# Side-chain replacements in a nanobody against a PRC-barrel domain protein

The target was a PRC-barrel domain protein from Dactylosporangium.

Target sequence: MLLSEASGRPVVAVDGAHSVGSIAELVVDPHARRVVALLLHDKVNGGDTVLWSDVTAFGPDAVTIPSAALVAPTPASIEPLAGPRGRLVRKRLLTTSGDNLGTVDDAEFDPHTGALTALFAHGETIDGRRLLGCGAFAVVVSA

Starting nanobody, numbered sequentially along the chain: DVQLQASGGGSVQAGGSLRLSCVASQNILDFRGMGWYRQVPGSQRERVALIGDKGIIYAGSVEGRFTISRDNAKNSIYLQMNNLKPEDSAVYYCRAIRRRSYWGQGTQVTVSS

Folding the sequences together gives this model.
């Protein structure tokens, strides 16, 4: 599933069969190479963050969680990843050999595990397992 | 608005070979990438191979046995599947990526032991 396909997808609490919002952004941990949280457009219970571990299913039409109570403020452990420094899309893409591969256009993740499976940049198709880091300057992949 | 027609599935014995074909309704140079995915009933669809202008990705389970290729003049991608195993049995789907993903209807591959 592309990050761009997942954005805007509704999130539904199963216990009340109701929407708690929609995905504004997926938070990726570049060292774990996976999605670790979802950021919602709107706050629920004073927070906008759903942890990946609380997702029941990442479906084609909706994401399900057990309860709206699982929407919380961004944990301190995830907060650095949720900002511009952690964003993959529209960031400079470099290899460990110093090659510039252009700008990240999109990424792909496994909706069942959250694993990052591909990066797309400027006609480049890059295995997600090559991801090494992401910072303010660039996304870095192995050569 | 993108249509994909997959073909070349069938039944073979273990150790055999098949070649899948997928024809796109549009110029495949306009896609971010194209690939093959497979699904067994009751399981999740998994990536087999993905090809872009630069770069190819294989699933570890098929690396060295399967080869993805593309023919830009025919708006087609292919999957050459060698040394087939019973666990390769699935419906194989073609995918094309632009701003979103487009999927073909799939072709059945059955490998008997």
């Amino acid at each position: 599933m592309l990050l761009s396909e997942a954005s805007g997808r509704p999130v539904v609490a199963v216990d009340g069969a109701h929407s708690v919002g929609s995905i504004a952004e997926l938070v990726v941990d570049p060292h774990a190479r996976r999605v670790v949280a979802l950021l919602l457009h709107d706050k629920v219970n004073g927070g906008d963050t759903v942890l990946w571990s609380d997702v029941t299913a990442f479906g084609p039409d909706a994401v399900t969680i057990p309860s709206a109570a699982l929407v919380a403020p961004t944990p301190a452990s995830i907060e650095p990843l949720a900002g511009p420094r952690g964003r993959l899309v529209r960031k400079r893409l470099l290899t460990t050999s110093g090659d510039n591969l252009g700008t990240v256009d999109d990424a792909e993740f496994d909706p069942h595990t959250g694993a990052l499976t591909a990066l797309f940049a400027h006609g480049e198709t890059i295995d997600g397992r090559r991801l090494l880091g992401c910072g303010a300057f660039a996304v870095v992949v192995s050569a | 608005d993108v249509q994909l027609q997959a073909s070349g599935g069938g039944s073979v014995q273990a150790g055999g070979s098949l070649r899948l074909s997928c024809v796109a309704s549009q110029n495949i140079l306009d896609f971010r990438g194209m690939g093959w995915y497979r699904q067994v009933p009751g399981s999740q669809r998994e990536r087999v191979a993905l090809i872009g202008d630069k770069g190819i990705i294989y699933a570890g389970s098929v690396e060295g046995r399967f080869t993805i290729s593309r023919d830009n003049a025919k708006n087609s991608i292919y999957l050459q599947m060698n040394n087939l195993k019973p666990e390769d049995s699935a419906v194989y789907y073609c995918r094309a990526i632009r701003r979103r993903s487009y999927w073909g209807q799939g072709t059945q591959v059955t490998v008997s032991s």

None of these binders was made or assayed, so every structure and binding effect described here is a computed prediction.

## CDR contacts around the target's Glu5, Gly123 and Asp106

Round 1 introduced S101F in CDR3. In this variant, the predicted bond with the target was far weaker than in the parent sequence. The binder's Ser101 had hydrogen-bonded to the target's Glu5 through both backbone and side chain, and with phenylalanine the nanobody could not be placed reliably. An aromatic ring has no hydroxyl to offer a carboxylate, and its bulk may also have disturbed the backbone bond. Serine stayed.

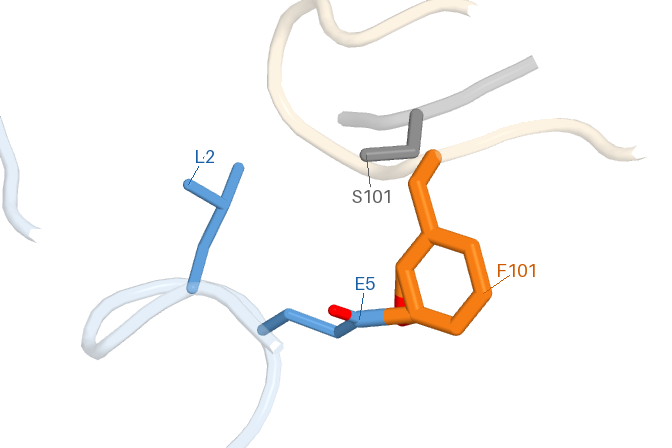
S101F near the target's Leu2 and Glu5, with the old side chain in gray, the new one in orange and target residues in blue. Only one of the repeated predictions is pictured each time, with dashes for its possible hydrogen bonds; the text follows the consensus of the predictions, so the two can differ.

Round 2 tried D53I in CDR2. As far as predicted binding went, the replacement was neutral. The binder's Asp53 had rested against the target's Gly123, and isoleucine kept that contact while adding a hydrogen bond between the two backbones. Such a bond needs no particular side chain, which may explain why an acidic and a hydrophobic residue served about equally well. The replacement was not adopted.

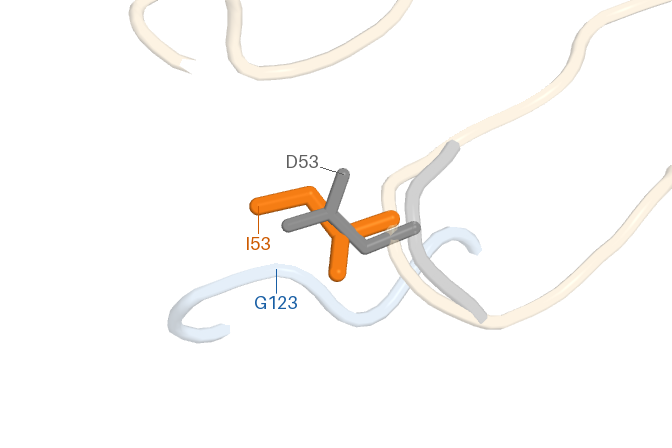
D53I beside the target's Gly123.

Round 3 made R99Q in CDR3. The variant's modelled grip on the target was about as tight as before. The binder's Arg99 had only grazed the target's Ser4, whereas Gln99 formed a backbone hydrogen bond to it. The binder's Arg32 also gained packing against the target's Asp106. These additions brought no clear benefit, and the parent sequence stood.

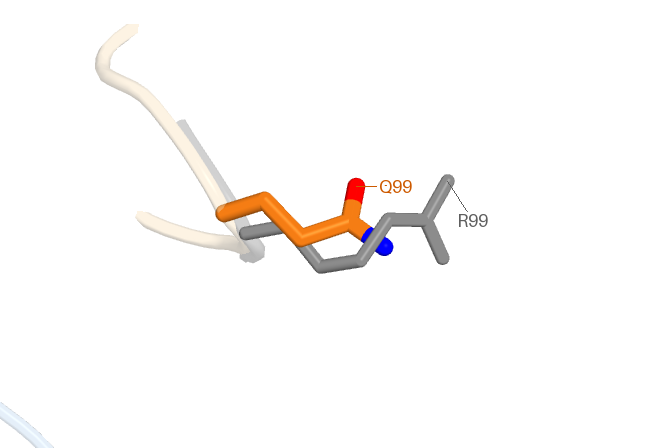
R99Q, with no target residue near enough to be drawn.

Round 4 placed R32P in CDR1. The variant was predicted to bind more weakly than the parent sequence. The binder's Arg32 had lain against the target's Asp105 and formed a salt bridge with its Asp106. Proline gave up both for a backbone hydrogen bond to the target's Thr125, while the binder's Arg99 gained one to the target's Ser4. These apparently did not repay the loss of a positive charge beside two acidic residues, and proline may also have constrained the loop. It was discarded.

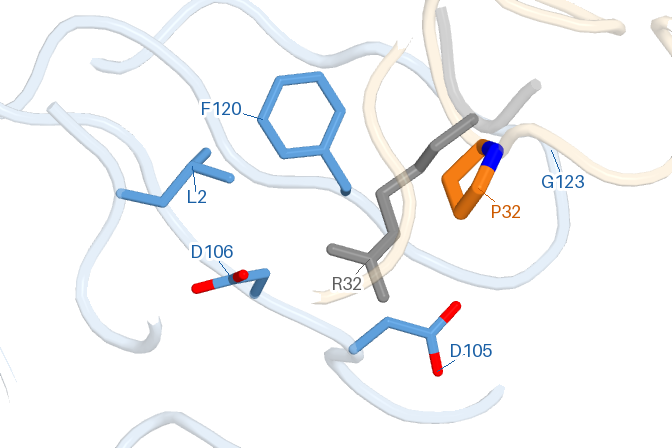
R32P with the target's Leu2, Asp105, Asp106, Phe120 and Gly123.

## CDR2 along the target's strand, and CDR3 at its Glu108

Round 5 tested I56N in CDR2. For computed binding, it was strongly detrimental. The binder's Ile56 had made only marginal contact with the target's Thr125, yet asparagine left no dependable model of the complex. The contacts did not explain so large a loss, although isoleucine may have supported the loop from within the nanobody. It was retained.

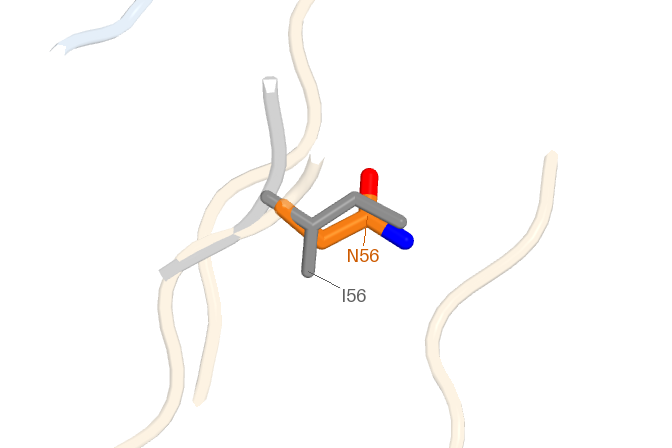
I56N, with no target residue within drawing distance.

Round 6 introduced G52H in CDR2. The variant's predicted grip was much looser than before. The binder's Gly52 had brushed the target's Gly123 and Thr125, and histidine yielded no convincing bound arrangement. Glycine fits where a side chain cannot, so the ring probably crowded the loop's approach to the target's strand. The parent sequence was unchanged.

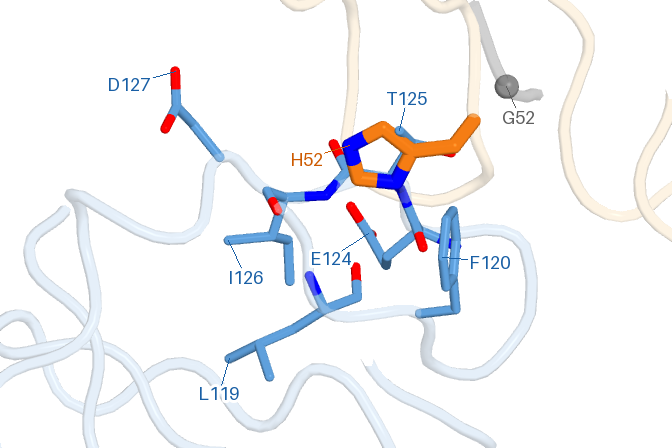
G52H laid onto the parent's pose, with the target's Leu119, Phe120, Glu124, Thr125, Ile126 and Asp127.

Round 7 made R95V in CDR3. Here the computed bond with the target was far weaker than in the parent sequence. The binder's Arg95 had formed a salt bridge with the target's Glu108, and with valine the nanobody's position became uncertain. Short and uncharged, valine can neither reach nor pair with that carboxylate, which was the likely cause. Arginine stayed.

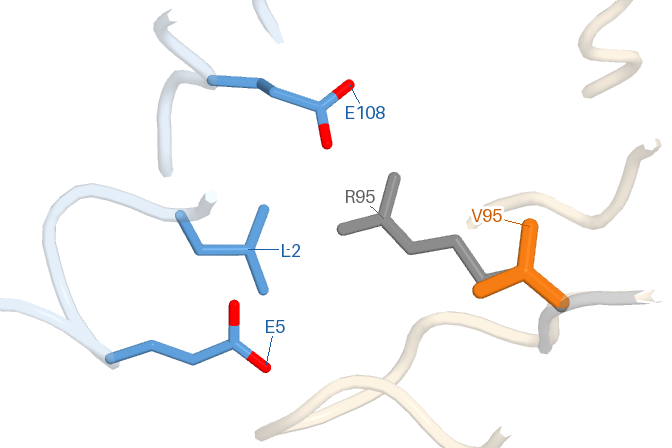
R95V laid onto the parent's pose, with the target's Leu2, Glu5 and Glu108.

Round 8 returned to CDR2 with G52I. As far as modelled binding went, it was severely detrimental. The light contacts of the binder's Gly52 with the target's Gly123 and Thr125 gave way to an unreliable complex. A branched hydrocarbon fared like the polar histidine ring, suggesting a problem of size or backbone shape more than polarity. Glycine was kept.

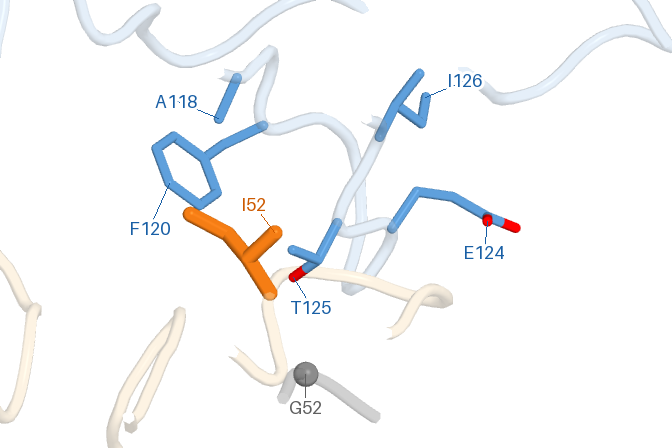
G52I laid onto the parent's pose, with the target's Ala118, Phe120, Glu124, Thr125 and Ile126.

Round 9 tried I51D in CDR2. The variant's hold on the target was expected to be far looser. The binder's Ile51 had scarcely reached the target's Thr125, so direct contacts did not account for the lack of a credible complex with aspartate. This position usually faces a nanobody's core, where a buried charge could distort the base of the loop. The replacement was dropped.

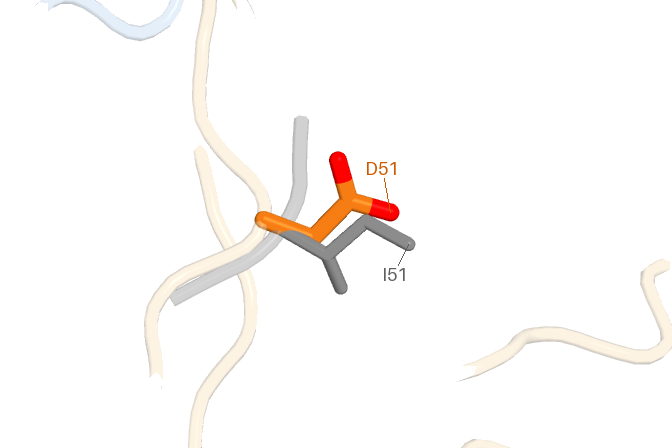
I51D laid onto the parent's pose, with no target residue close enough to draw.

Round 10 placed I57H in CDR2. In this variant, predicted binding was much weaker than in the parent sequence. The binder's Ile57 had packed along the target's Thr125, Ile126 and Asp127, whereas histidine gave no well-defined binding position. A flat, more polar ring probably could not reproduce the fit of an aliphatic side chain against this strand. Isoleucine remained.

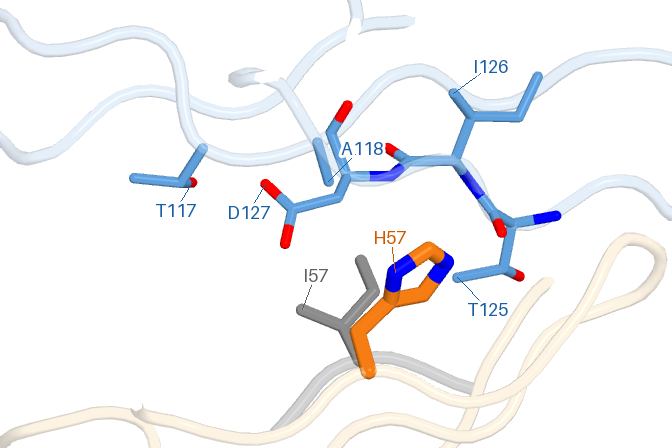
I57H laid onto the parent's pose, with the target's Thr117, Ala118, Thr125, Ile126 and Asp127.

## CDR1 at the target's Asp106, and the CDR2 backbone

Round 11 tested R32K in CDR1. For predicted binding, the replacement was beneficial. Like arginine, the binder's Lys32 formed a salt bridge with the target's Asp106, but its packing moved from the target's Asp105 to Asp106 and Phe120. Elsewhere, the binder's Arg100 came to rest on the target's Glu5, and the binder's Lys54 lost its salt bridge with the target's Glu124. Taken with the proline result, this suggested that the site favored a positive charge and that the slimmer lysine fitted it better. R32K entered the parent sequence.

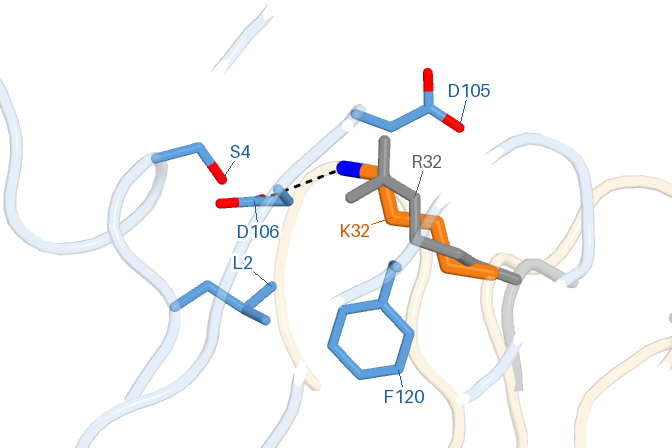
R32K with the target's Leu2, Ser4, Asp105, Asp106 and Phe120.

Round 12 made G52L in CDR2. The variant's computed grip was far looser than that of the new parent sequence. The binder's Gly52 had by now acquired a backbone hydrogen bond to the target's Thr125, and leucine left no trustworthy complex. As with histidine and isoleucine, the added bulk probably prevented a close approach to the strand. Glycine stayed.

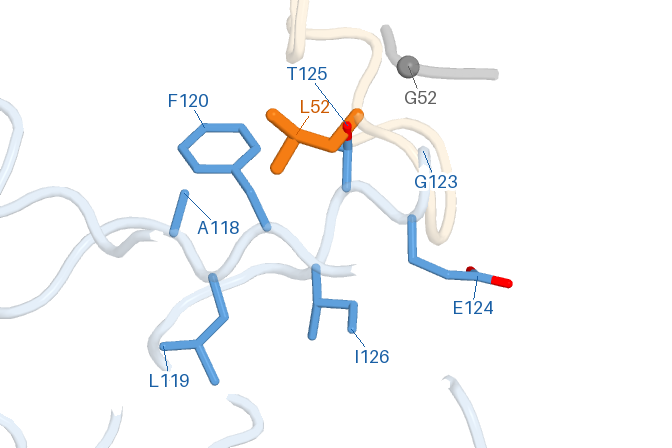
G52L laid onto the parent's pose, with the target's Ala118, Leu119, Phe120, Gly123, Glu124, Thr125 and Ile126.

Round 13 introduced K54G in CDR2. The modelled bond with the target was much weaker than in the parent sequence. The binder's Lys54 had paired backbone to backbone with the target's Gly123 and Thr125 while leaning on its Glu124. With glycine, no placement was reliable. Glycine can form the same backbone bonds, so lost packing and added flexibility were the likelier causes. Charge pairing seemed less important, since the salt bridge had already disappeared in round 11. Lysine was retained.

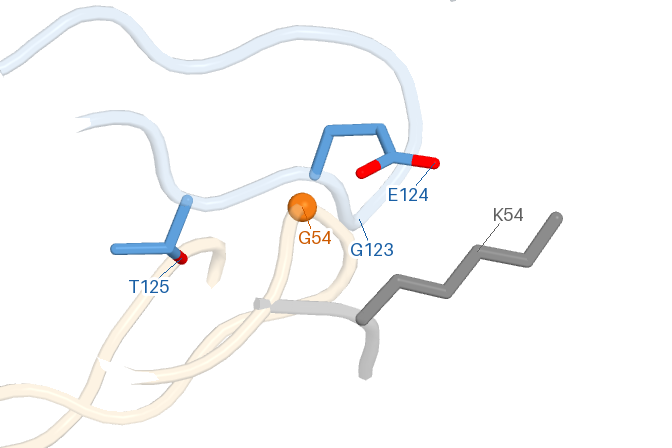
K54G laid onto the parent's pose, with the target's Gly123, Glu124 and Thr125.

## CDR3 near the target's Leu2, Glu5 and Glu108

Round 14 tried R100G in CDR3. As far as computed binding went, it was beneficial. The binder's Arg100 had packed against the target's Glu5 without forming a salt bridge, and Gly100 only skimmed the target's Leu2 and Glu5. Reduced contact did not explain the gain, though glycine may have let the loop settle with less strain. R100G joined R32K in the parent sequence.

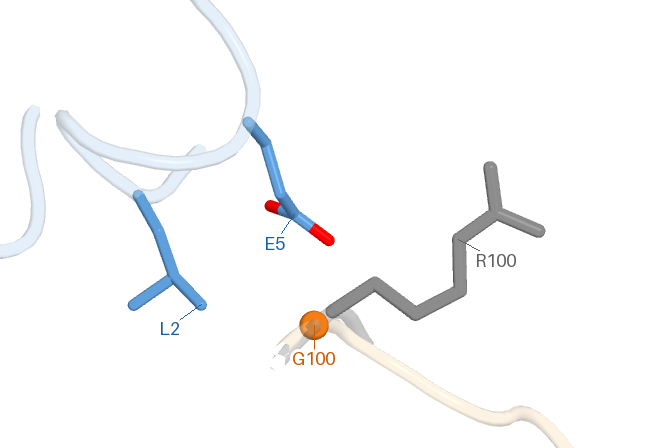
R100G beside the target's Leu2 and Glu5.

Round 15 made R95N in CDR3. The variant's predicted grip was far looser than before. The salt bridge from the binder's Arg95 to the target's Glu108 vanished, asparagine found no lasting contact, and the nanobody shifted. The binder also lost its Lys32 salt bridge, Arg47 packing and Gly52 backbone hydrogen bond, made with the target's Asp106, Thr117 and Thr125 respectively. Since neither valine nor asparagine could substitute, arginine's length and charge probably anchored the whole orientation. The replacement was rejected.

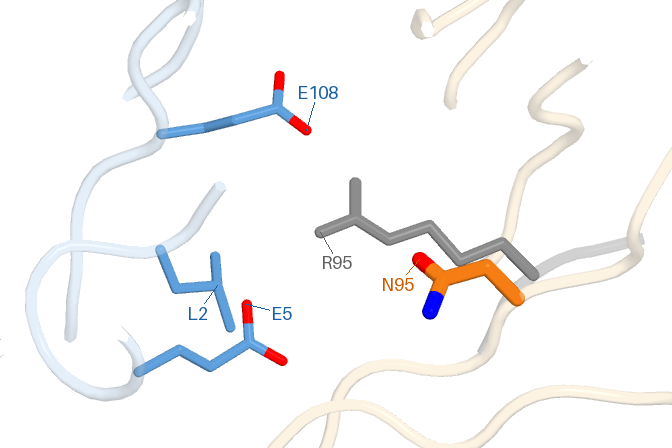
R95N with the target's Leu2, Glu5 and Glu108.

## The CDR2 turn and CDR1

Round 16 placed G55W in CDR2. In this variant, the expected bond with the target was far weaker than in the parent sequence. The binder's Gly55 had lightly touched the target's Thr125, and tryptophan produced no settled complex. The large indole may have collided with the target or reshaped the turn that presented the binder's Lys54 backbone. Glycine was kept.

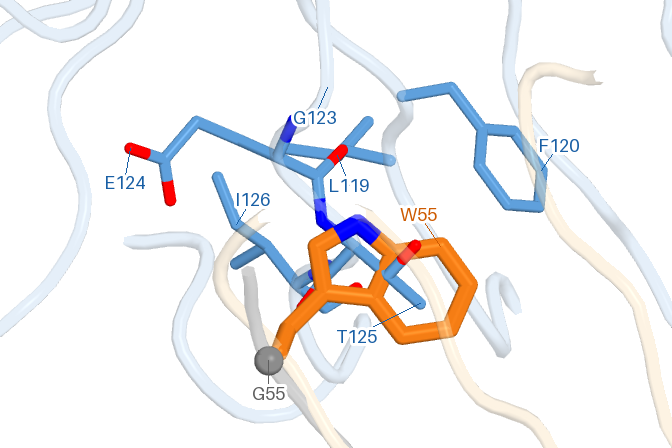
G55W laid onto the parent's pose, with the target's Leu119, Phe120, Gly123, Glu124, Thr125 and Ile126.

Round 17 tested L29S in CDR1. For predicted binding, the replacement was neutral. Neither leucine nor serine at binder position 29 made a persistent contact with the target, which plausibly explained the tolerance of a smaller, more polar side chain. It was not carried forward.

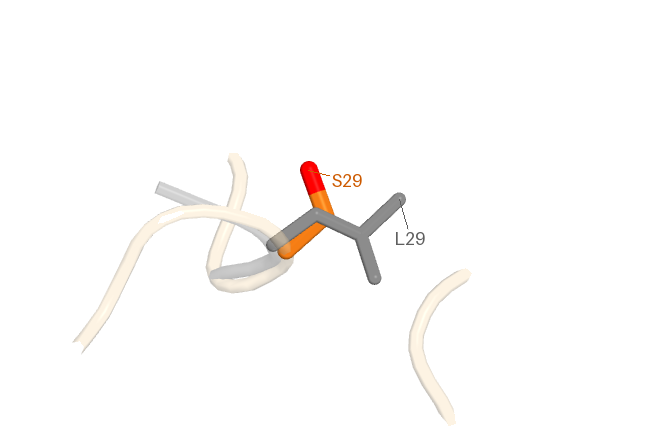
L29S, with no target residue near enough to appear.

## The whole interface

The best design carried R32K and R100G. It was predicted to bind better than the starting nanobody, with moderate confidence in its modelled interface.

Final sequence: DVQLQASGGGSVQAGGSLRLSCVASQNILDFKGMGWYRQVPGSQRERVALIGDKGIIYAGSVEGRFTISRDNAKNSIYLQMNNLKPEDSAVYYCRAIRRGSYWGQGTQVTVSS

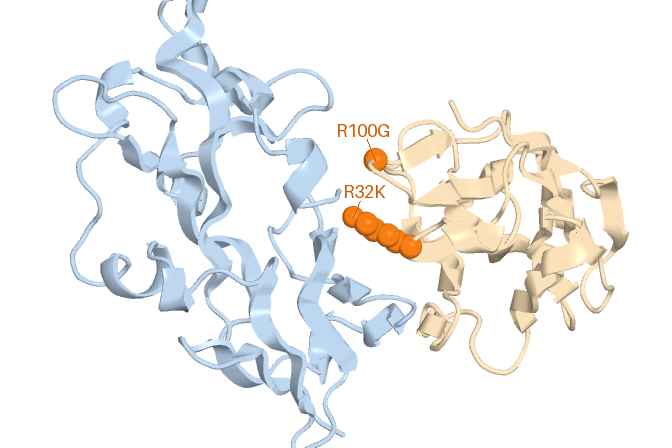
The whole final complex, with the target in pale blue, the binder in pale orange and the replacements R32K and R100G as orange spheres.

The predictions favored long, positively charged side chains opposite the target's Asp106 and Glu108. At binder position 32, lysine did better than arginine, and its salt bridge was the contact that persisted in the final model. At position 95, arginine far outperformed both shorter, uncharged alternatives.

Along the target's Gly123 to Asp127 stretch, the models favored a close-fitting CDR2, with backbone hydrogen bonds from the binder's Gly52, Asp53 and Lys54. They preferred glycine at binder positions 52 and 55, lysine over glycine at 54, and isoleucine at 57 for packing. The binder's Ile51 and Ile56 also mattered, despite making little direct contact.

Near the target's N-terminus, the preferred binder residues were small: Ser101 to hydrogen-bond with the target's Glu5, and Gly100 beside it. The binder's hydrophobic Leu50 and Ile97 covered the target's Phe120, while the framework residues Gln44 and Arg47 engaged the target's His112 and Thr117, although none of these was varied. Binder positions 29, 53 and 99 each tolerated the one replacement tried.

The predictions argued against removing the positive charge at binder position 32 or 95, adding bulk at 52, 55 or 101, stripping the side chain from 54, and putting polar residues at 51, 56 or 57.